# Reading a minibinder interface on a Cryobacterium monooxygenase

The target, an antibiotic biosynthesis monooxygenase from Cryobacterium: MLEYTTFFWSVKVCQIDYAQPISRDLNLFGALVPITAFLDIHVKPESLAEAPDVIHDTLLATRAFDGCLGVDVLVDTEDPTHFVLVEKWISLDHDTAYRTYRAGPGKSSLGTILSGTPVLTKFEIATDI

The starting binder, 86 residues long: QRGRPLTPTEQLMLENPEKGFRRKIEERIEWKAEHARSLLRRGFSPEELKKLFYQAIKNSDIYTPEEREALLENLDRWLDEVIASQ

In silico complex, binder last:
Amino acid sequence: MLEYTTFFWSVKVCQIDYAQPISRDLNLFGALVPITAFLDIHVKPESLAEAPDVIHDTLLATRAFDGCLGVDVLVDTEDPTHFVLVEKWISLDHDTAYRTYRAGPGKSSLGTILSGTPVLTKFEIATDI
Amino acid sequence: QRGRPLTPTEQLMLENPEKGFRRKIEERIEWKAEHARSLLRRGFSPEELKKLFYQAIKNSDIYTPEEREALLENLDRWLDEVIASQ
Repeated sequence: MLEYTTFFWSVKVCQIDYAQPISRDLNLFGALVPITAFLDIHVKPESLAEAPDVIHDTLLATRAFDGCLGVDVLVDTEDPTHFVLVEKWISLDHDTAYRTYRAGPGKSSLGTILSGTPVLTKFEIATDI
Repeated sequence: QRGRPLTPTEQLMLENPEKGFRRKIEERIEWKAEHARSLLRRGFSPEELKKLFYQAIKNSDIYTPEEREALLENLDRWLDEVIASQ
């Protein structure tokens, strides 16, 4: 179903102001703009055999974190050391809370197998295309 | 955010440490075997895989000594099975 429905009347709508609790819940949920985050990483060649263990262990907390809608682990077809973690979040606030957790108490062992600094980029769905 | 729920293997570790340990090792082997199949498809030789997995397990900081020993003891068996199945 459509998870993100903007309904707005007059403001875009005042009519939503009268909405049933269900519509209010949907409107609240639909006002949250999902974030897709790409964590671009390179694993040290000598650590490549350990990547499944380290990534699995790291993603246990990620997938359980409030607002995580899922994570796909992609491997570059031309470079087996290059992974991209595609993370889906309910909103930017949820993503920010997760990053704060990882910068502090939730620091993981992922960094121990990487050959360089990860690159994190964040996107919204372009609803006008 | 409260701590995450325990996995079934972690829960088993609390309830029966010996079974939980065995299950953890089995899961790690399953993950590594699938990864080894992927690397074979990408052109790694059996010899390259054996060296890569041995050195990674031996030198990794993510295992307890007991886990490392169990993984190394099983390495030839499961990796030979993977190589033979390709």

The site centres on a helical stretch of the target from Pro45 to Ala64, where nonpolar residues such as Leu48, Ala49 and Leu60 mix with acidic Glu50, Asp53 and Asp57. A strand and loop from Val75 to Pro80 border it. The binder meets this surface with its second and third helices and several loops.

Structures and outcomes alike are computed, not measured: we infer each change's effect from a model's assessment of the predicted interface. Every mutant is made from the best design so far, the incumbent, and compared with it. Substituted residues always belong to the binder, and their contact partners to the target.

## The surface around target Leu48 and Ala49

We begin with p.Leu39Ser in helix 2, where the leucine rests against target Leu48. Built from the incumbent, this mutant is predicted to be much the weaker binder. No reliable docked arrangement emerges. Small, polar serine probably cannot replace the hydrophobic contact between two leucines.

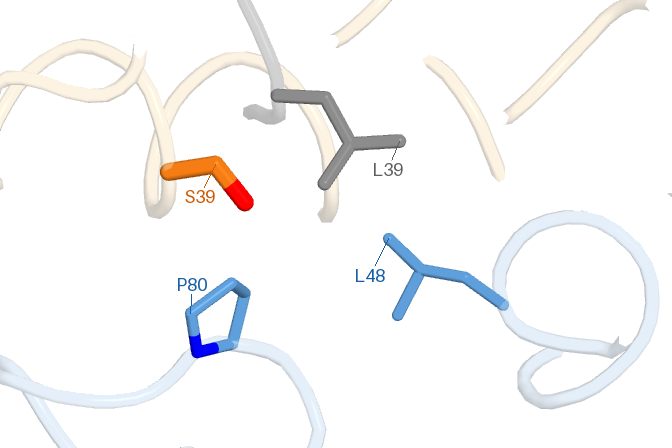
The p.Leu39Ser substitution near target Leu48 and Pro80, with the old side chain gray, the new one orange and target residues blue. The close-ups each come from a single predicted structure, whose polar contacts are dashed; a bond that most other predictions lack is treated as absent in the text.

In helix 3, Ala56 only grazes target Glu46, Ala49 and Glu50. The prediction for p.Ala56Lys: a far worse binder. The model cannot place it with confidence. Although lysine would complement the nearby glutamates, there may be room here only for a small side chain.

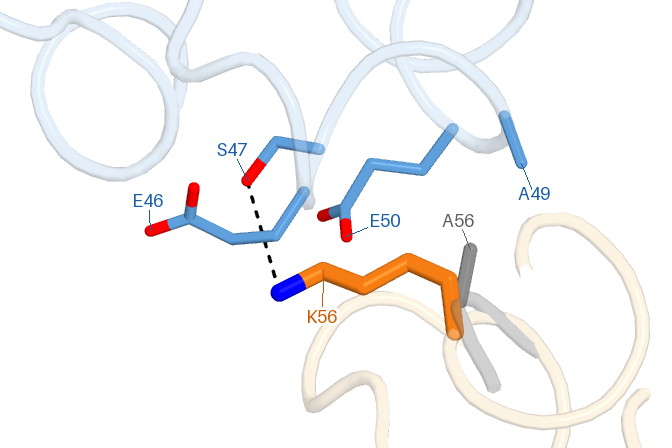
The p.Ala56Lys substitution beside target Glu46, Ala49 and Glu50.

## Along helix 2 and its neighbours

The next mutant combines p.Gly3Lys, at a loop position with no lasting target contact, and p.Trp31Arg, whose tryptophan lies against target Asp53 and His56. Swapped into the incumbent, the pair leaves predicted binding about the same, and is not kept. Lys3 finds no steady partner. Arg31 touches Pro52, forms a salt bridge with Asp53 and hydrogen-bonds to His56, while binder Ser60 loses target Glu50. Gains and losses may cancel.

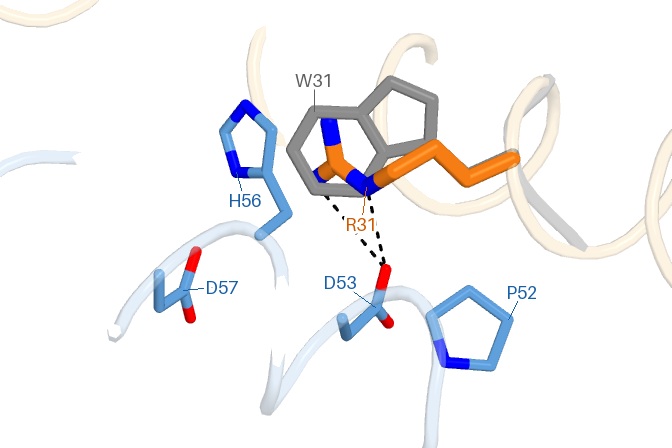
The p.Trp31Arg substitution among target Pro52, Asp53, His56 and Asp57.

Binder Arg28 forms salt bridges with target Asp53 and Asp57, and Phe53 in helix 3 covers target Ala49. With p.Arg28Lys and p.Phe53Val installed, we expect a greatly inferior binder. Its placement is uncertain. Lysine may span two carboxylates less well than arginine's broad guanidinium group, and valine offers less surface than phenylalanine, but we cannot separate the effects.

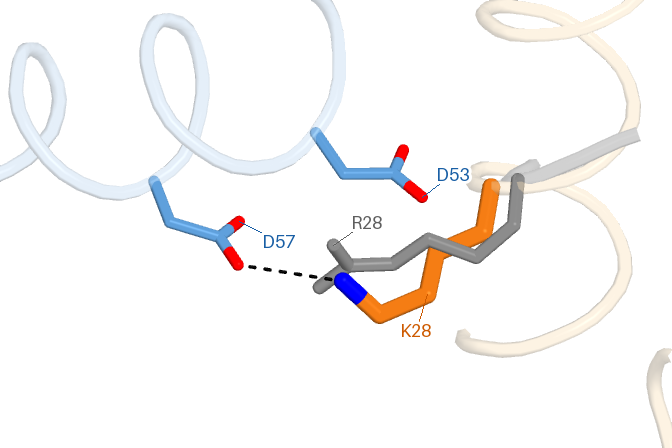
The p.Arg28Lys substitution facing target Asp53 and Asp57.

The substitution p.Arg42Leu removes a helix 2 arginine that hydrogen-bonds to the backbone of target Asp76. In the modelled complex, this mutant binds about as favorably as the incumbent, which stays. Leu42 lies against Thr77 and Pro80. Binder His35 and Leu39 trade target Leu48 for Phe83 and Pro80 respectively, so new packing plausibly offsets what is lost.

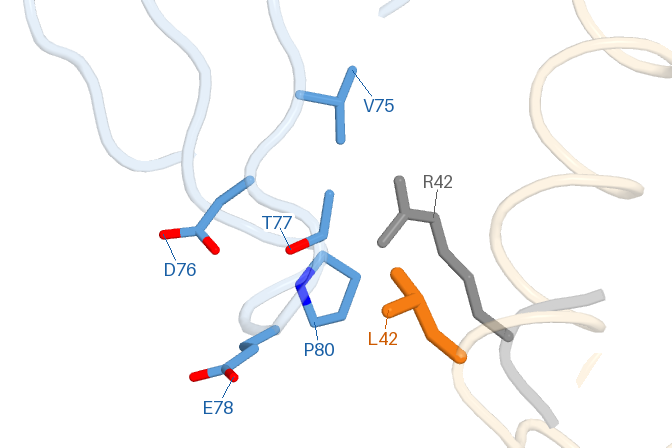
The p.Arg42Leu substitution beside target Asp76, Thr77 and Pro80.

## The N-terminal loop and the helical core

Binder Arg4, in the N-terminal loop, leans on target Leu60 and Ala61, while Phe53 contacts Ala49. A mutant carrying p.Arg4Lys and p.Phe53Trp is built from the incumbent and predicted to bind far more weakly. It has no dependable bound geometry. The larger indole may crowd the interface, though the lysine could equally be responsible.

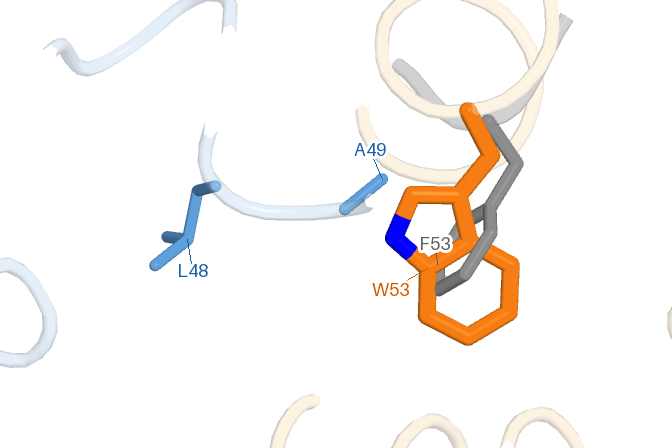
The p.Phe53Trp substitution near target Leu48 and Ala49.

Lys32, in helix 2, pairs its charge with target Asp53. The computed verdict on p.Lys32Tyr: much worse binding. The complex is no longer confidently modelled. This single substitution suggests that a bulky neutral ring is a poor replacement for a flexible cation beside the aspartate.

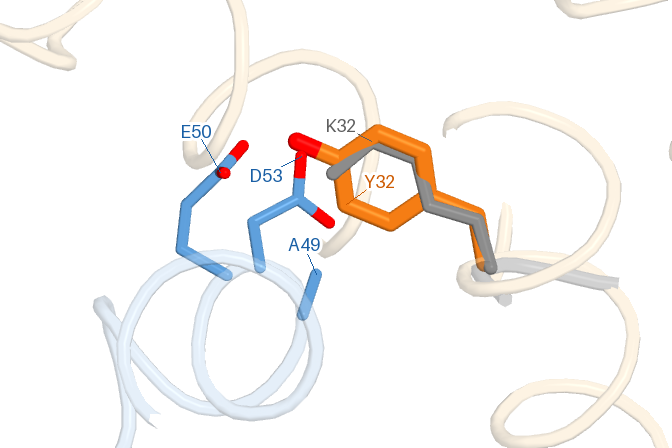
The p.Lys32Tyr substitution near target Ala49, Glu50 and Asp53.

Now p.Lys32Asn replaces that same partner of target Asp53, and p.Phe53Leu replaces the ring over target Ala49. Introduced together, they severely impair predicted binding. Again no trustworthy docking results. Asparagine, like tyrosine, lacks the positive charge, which is a plausible common cause, but the leucine may contribute too.

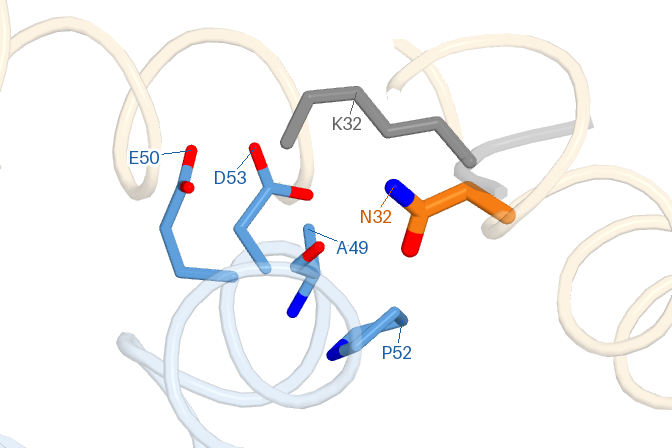
The p.Lys32Asn substitution near target Ala49, Glu50, Pro52 and Asp53.

We return to the loop arginine lying on target Leu60 and Ala61. With p.Arg4Ile alone installed, the binder is expected to prove markedly inferior. The model settles on no convincing arrangement. Hydrophobicity is evidently not enough; a short side chain branched near the backbone may fail to reach across this surface.

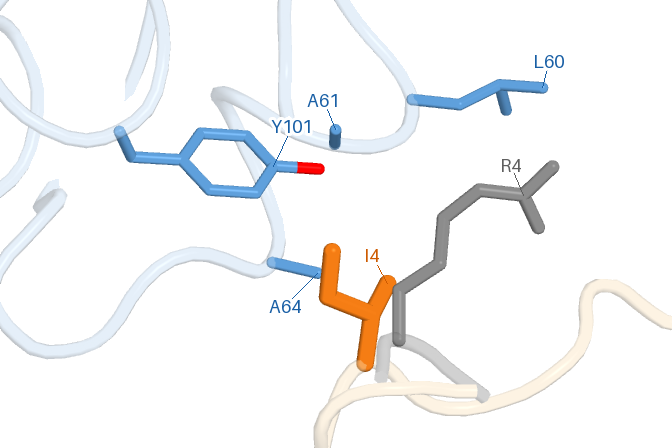
The p.Arg4Ile substitution near target Leu60, Ala61 and Ala64.

At the chain's tip, p.Gln1Ile replaces a glutamine touching target Phe65. In the computed complex, the mutant binds less favorably than the incumbent. Ile1 touches both Phe65 and Tyr101, while binder Ser60 loses target Glu50. These contacts do not clearly explain the decline.

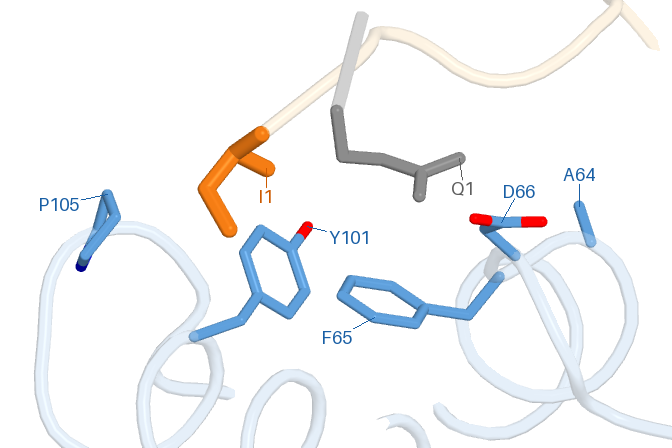
The p.Gln1Ile substitution beside target Phe65 and Tyr101.

## The binder's loops and the acidic patch

Here p.Gly3Lys, at the position without a steady partner, accompanies p.Ile62Lys, whose isoleucine sits in a loop against target Val54. Built from the incumbent, this mutant is the stronger predicted binder, and both lysines are carried forward. Lys3 still makes no lasting contact. Lys62 keeps Val54, touches Asp53 and forms a salt bridge with Asp57, although binder Ser60 loses target Glu50. Lysine's hydrocarbon stem and charged tip suit this mixed surface, making Lys62 the likelier contributor, but it is not tested alone.

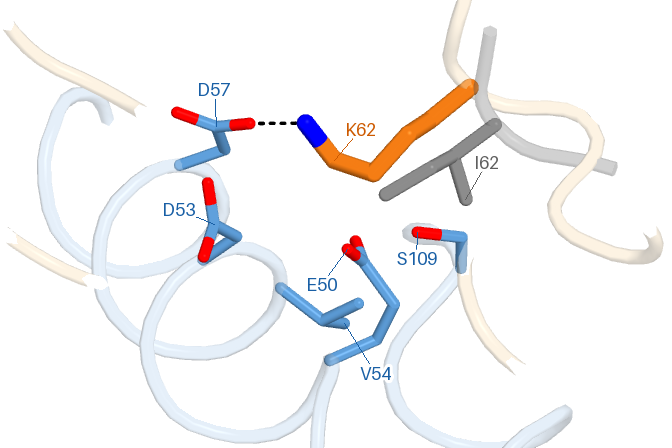
The p.Ile62Lys substitution among target Asp53, Val54 and Asp57.

In the new incumbent, Gln1 touches target Phe65 and Tyr101 and hydrogen-bonds to the backbone of Asp66. The forecast for p.Gln1Glu: essentially no change in binding. Glu1 holds no steady contact, suggesting that these terminal interactions contribute little. The incumbent keeps its glutamine.

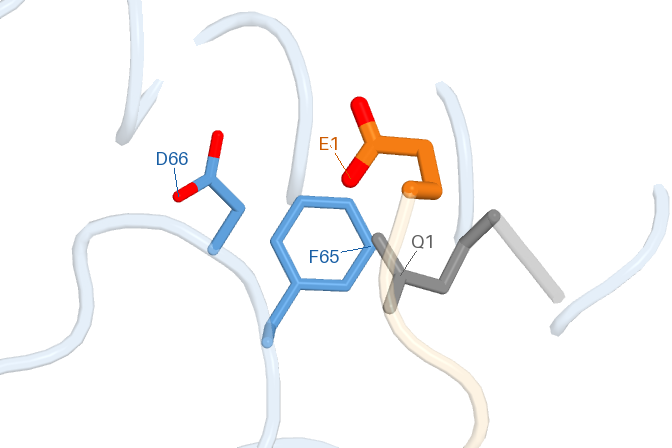
The p.Gln1Glu substitution near target Phe65 and Asp66.

Phe44, in the loop after helix 2, rests on target Pro80. Swapped into the incumbent, p.Phe44Val impairs modelled binding. Val44 still reaches Pro80, but contacts shift elsewhere: binder Trp31 gains Pro52 and Asp53, Arg42 gains Val75, Gln1 leaves Phe65 and Tyr101, and Arg4 leaves Leu60. An aromatic face probably covers the proline ring better and helps hold the binder's orientation.

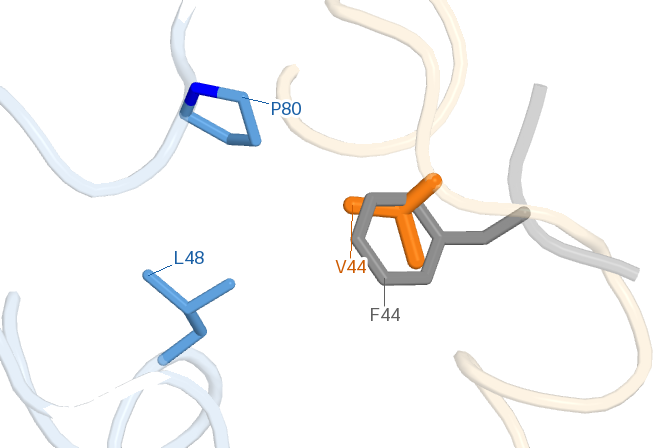
The p.Phe44Val substitution near target Pro80 and Leu48.

Binder Trp31 now lies against target His56, while Lys62 engages Asp53, Val54 and Asp57. With p.Trp31Tyr and p.Lys62Gly installed, the binder is predicted to be far inferior. It cannot be docked confidently. Glycine removes both packing and charge and may loosen the loop, although the smaller ring at position 31 could share the blame.

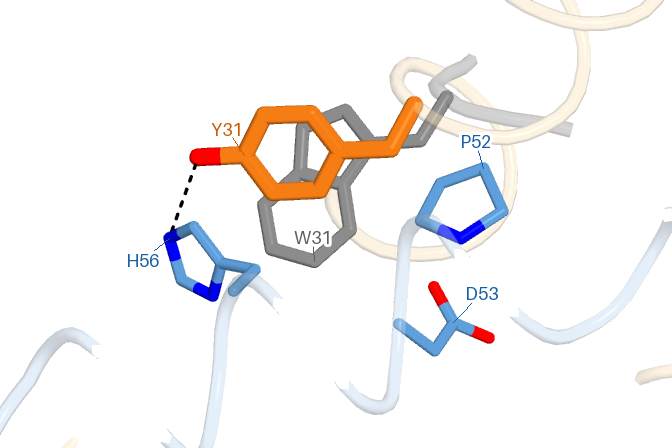
The p.Trp31Tyr substitution near target Pro52, Asp53 and His56.

## Helix 2 and the flanking contacts

Binder His35 hydrogen-bonds to the backbone of target Leu48 and touches Ala49 and Pro52; one turn along, Leu39 meets Leu48. In simulations, the mutant with p.His35Arg and p.Leu39Glu binds much less favorably than the incumbent. No credible placement appears. Both substitutions bring charge to a largely nonpolar patch, and either could be costly.

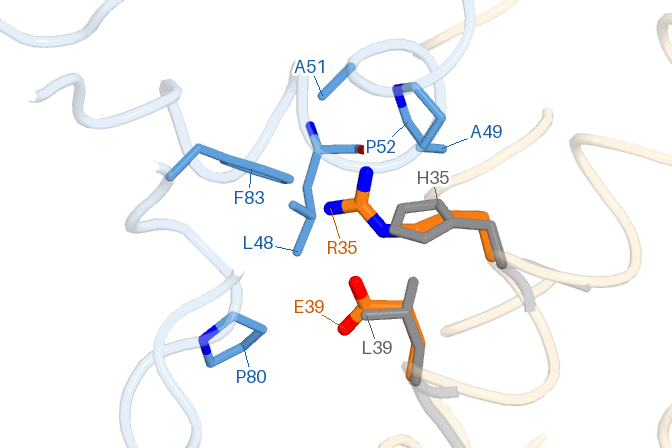
The p.His35Arg and p.Leu39Glu substitutions near target Leu48, Ala49, Pro52 and Pro80.

Next, p.Trp31Arg alone replaces the tryptophan against target His56. Built from the incumbent, this mutant is predicted to be the stronger binder, and it takes over. Arg31 lies along Pro52, Asp53 and His56, forming a salt bridge with Asp53 and a hydrogen bond to His56, while binder Tyr63 loses its hydrogen bond to Asp53. Arginine probably succeeds by combining packing with charge complementarity. Yet Lys3 and Arg31 together were neutral when position 62 held isoleucine, so the benefit seems to depend on Lys62.

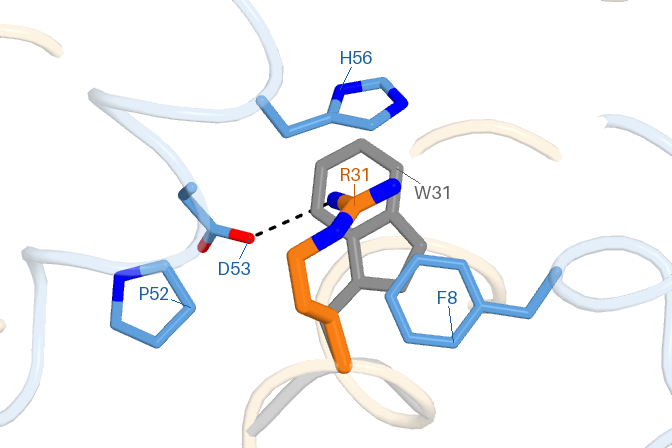
The p.Trp31Arg substitution beside target Pro52, Asp53 and His56.

Ile29 belongs to helix 2 but has no persistent target contact. The prediction for p.Ile29Tyr: a much worse binder. Its bound position is unresolved. Interface contacts offer no explanation; perhaps the larger ring disturbs the binder's own packing.

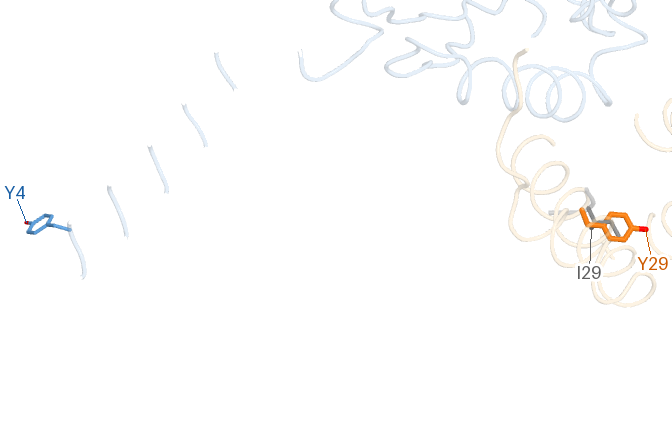
The p.Ile29Tyr substitution, with target Tyr4 drawn.

The substitutions p.Leu39Ala and p.Phe53Tyr alter the residues against target Leu48 and Ala49 respectively. Swapped into the incumbent, they sharply impair predicted binding. Tyr53 retains Ala49, but Ala39 touches Pro80 instead of Leu48. Binder His35 moves its hydrogen bond from the backbone of Leu48 to that of Pro80, and Lys32 loses a salt bridge with Glu50. Helix 2 appears to slip, whether through the shortened side chain, the added hydroxyl or both.

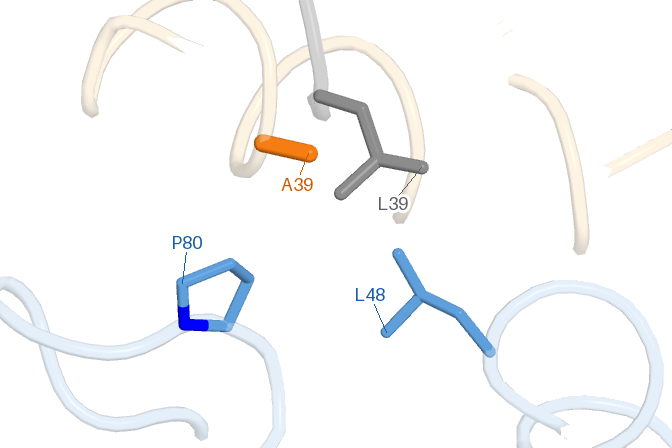
The p.Leu39Ala substitution near target Leu48 and Pro80.

Another mutant joins p.Arg4Tyr, over target Leu60 and Ala61, with p.Glu30Arg, at a helix 2 position lacking steady contacts. With these installed, we expect a roughly equivalent binder, and the incumbent stands. Tyr4 preserves both contacts, Arg30 finds no lasting partner, and binder Lys62 gains target Asp53. Tyrosine may supply reach and a flat surface that isoleucine lacks, though compensation by Arg30 is possible.

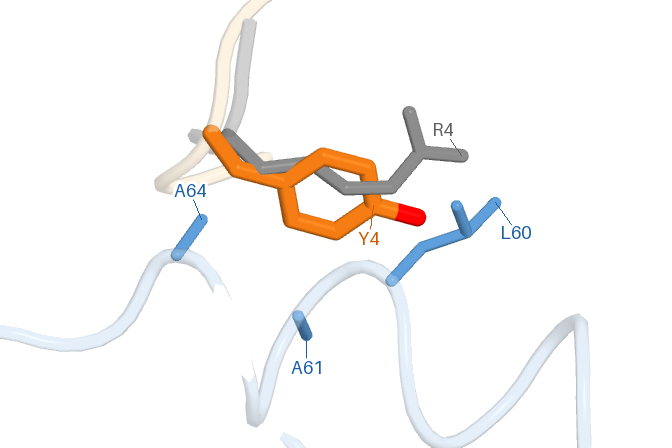
The p.Arg4Tyr substitution beside target Leu60, Ala61 and Ala64.

## What the target asks of a binder

The best design overall: QRKRPLTPTEQLMLENPEKGFRRKIEERIERKAEHARSLLRRGFSPEELKKLFYQAIKNSDKYTPEEREALLENLDRWLDEVIASQ

It carries p.Gly3Lys, p.Trp31Arg and p.Ile62Lys. Its interface is confidently modelled, and its predicted binding is far better than that of the start.

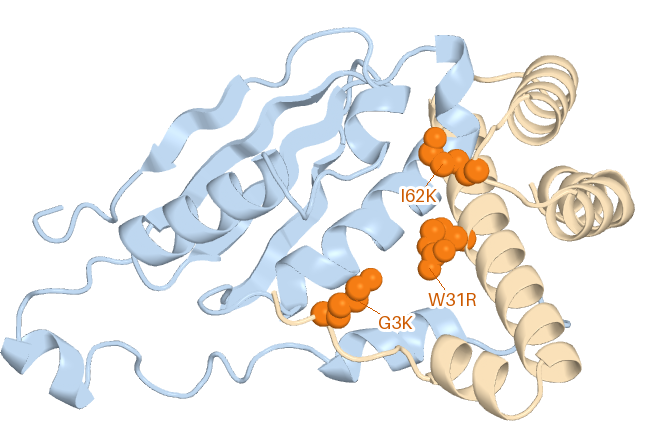
The final complex, with the target pale blue, the binder pale orange and side chains that differ from the start as orange spheres.

The predictions favor positive charge facing the target's acidic patch. Binder Arg28, Arg31 and Lys32 converge on Asp53, with Arg28 also reaching Asp57 and Lys32 reaching Glu50. Lysine is favored at binder position 62 too, although in the final model it retains only its contact with Val54.

Beside this patch, the predictions favor well-fitted packing: binder His35 and Leu39 at target Leu48, Phe53 over Ala49, and Phe44 on Pro80. Every mutant altering binder Phe53 fares badly, though always with a second substitution. Binder position 4 appears to want a long or aromatic side chain across target Leu60 and Ala61, whereas position 42 tolerates leucine.

The models argue against neutralizing binder Lys32, shrinking Leu39 or Phe44, making Leu39 polar, or placing isoleucine at position 1 or 4. They also disfavor lysine at binder position 56 and tyrosine at 29, where the original residues make little or no target contact. Added charge is favored only where the surface has both a partner and room for it.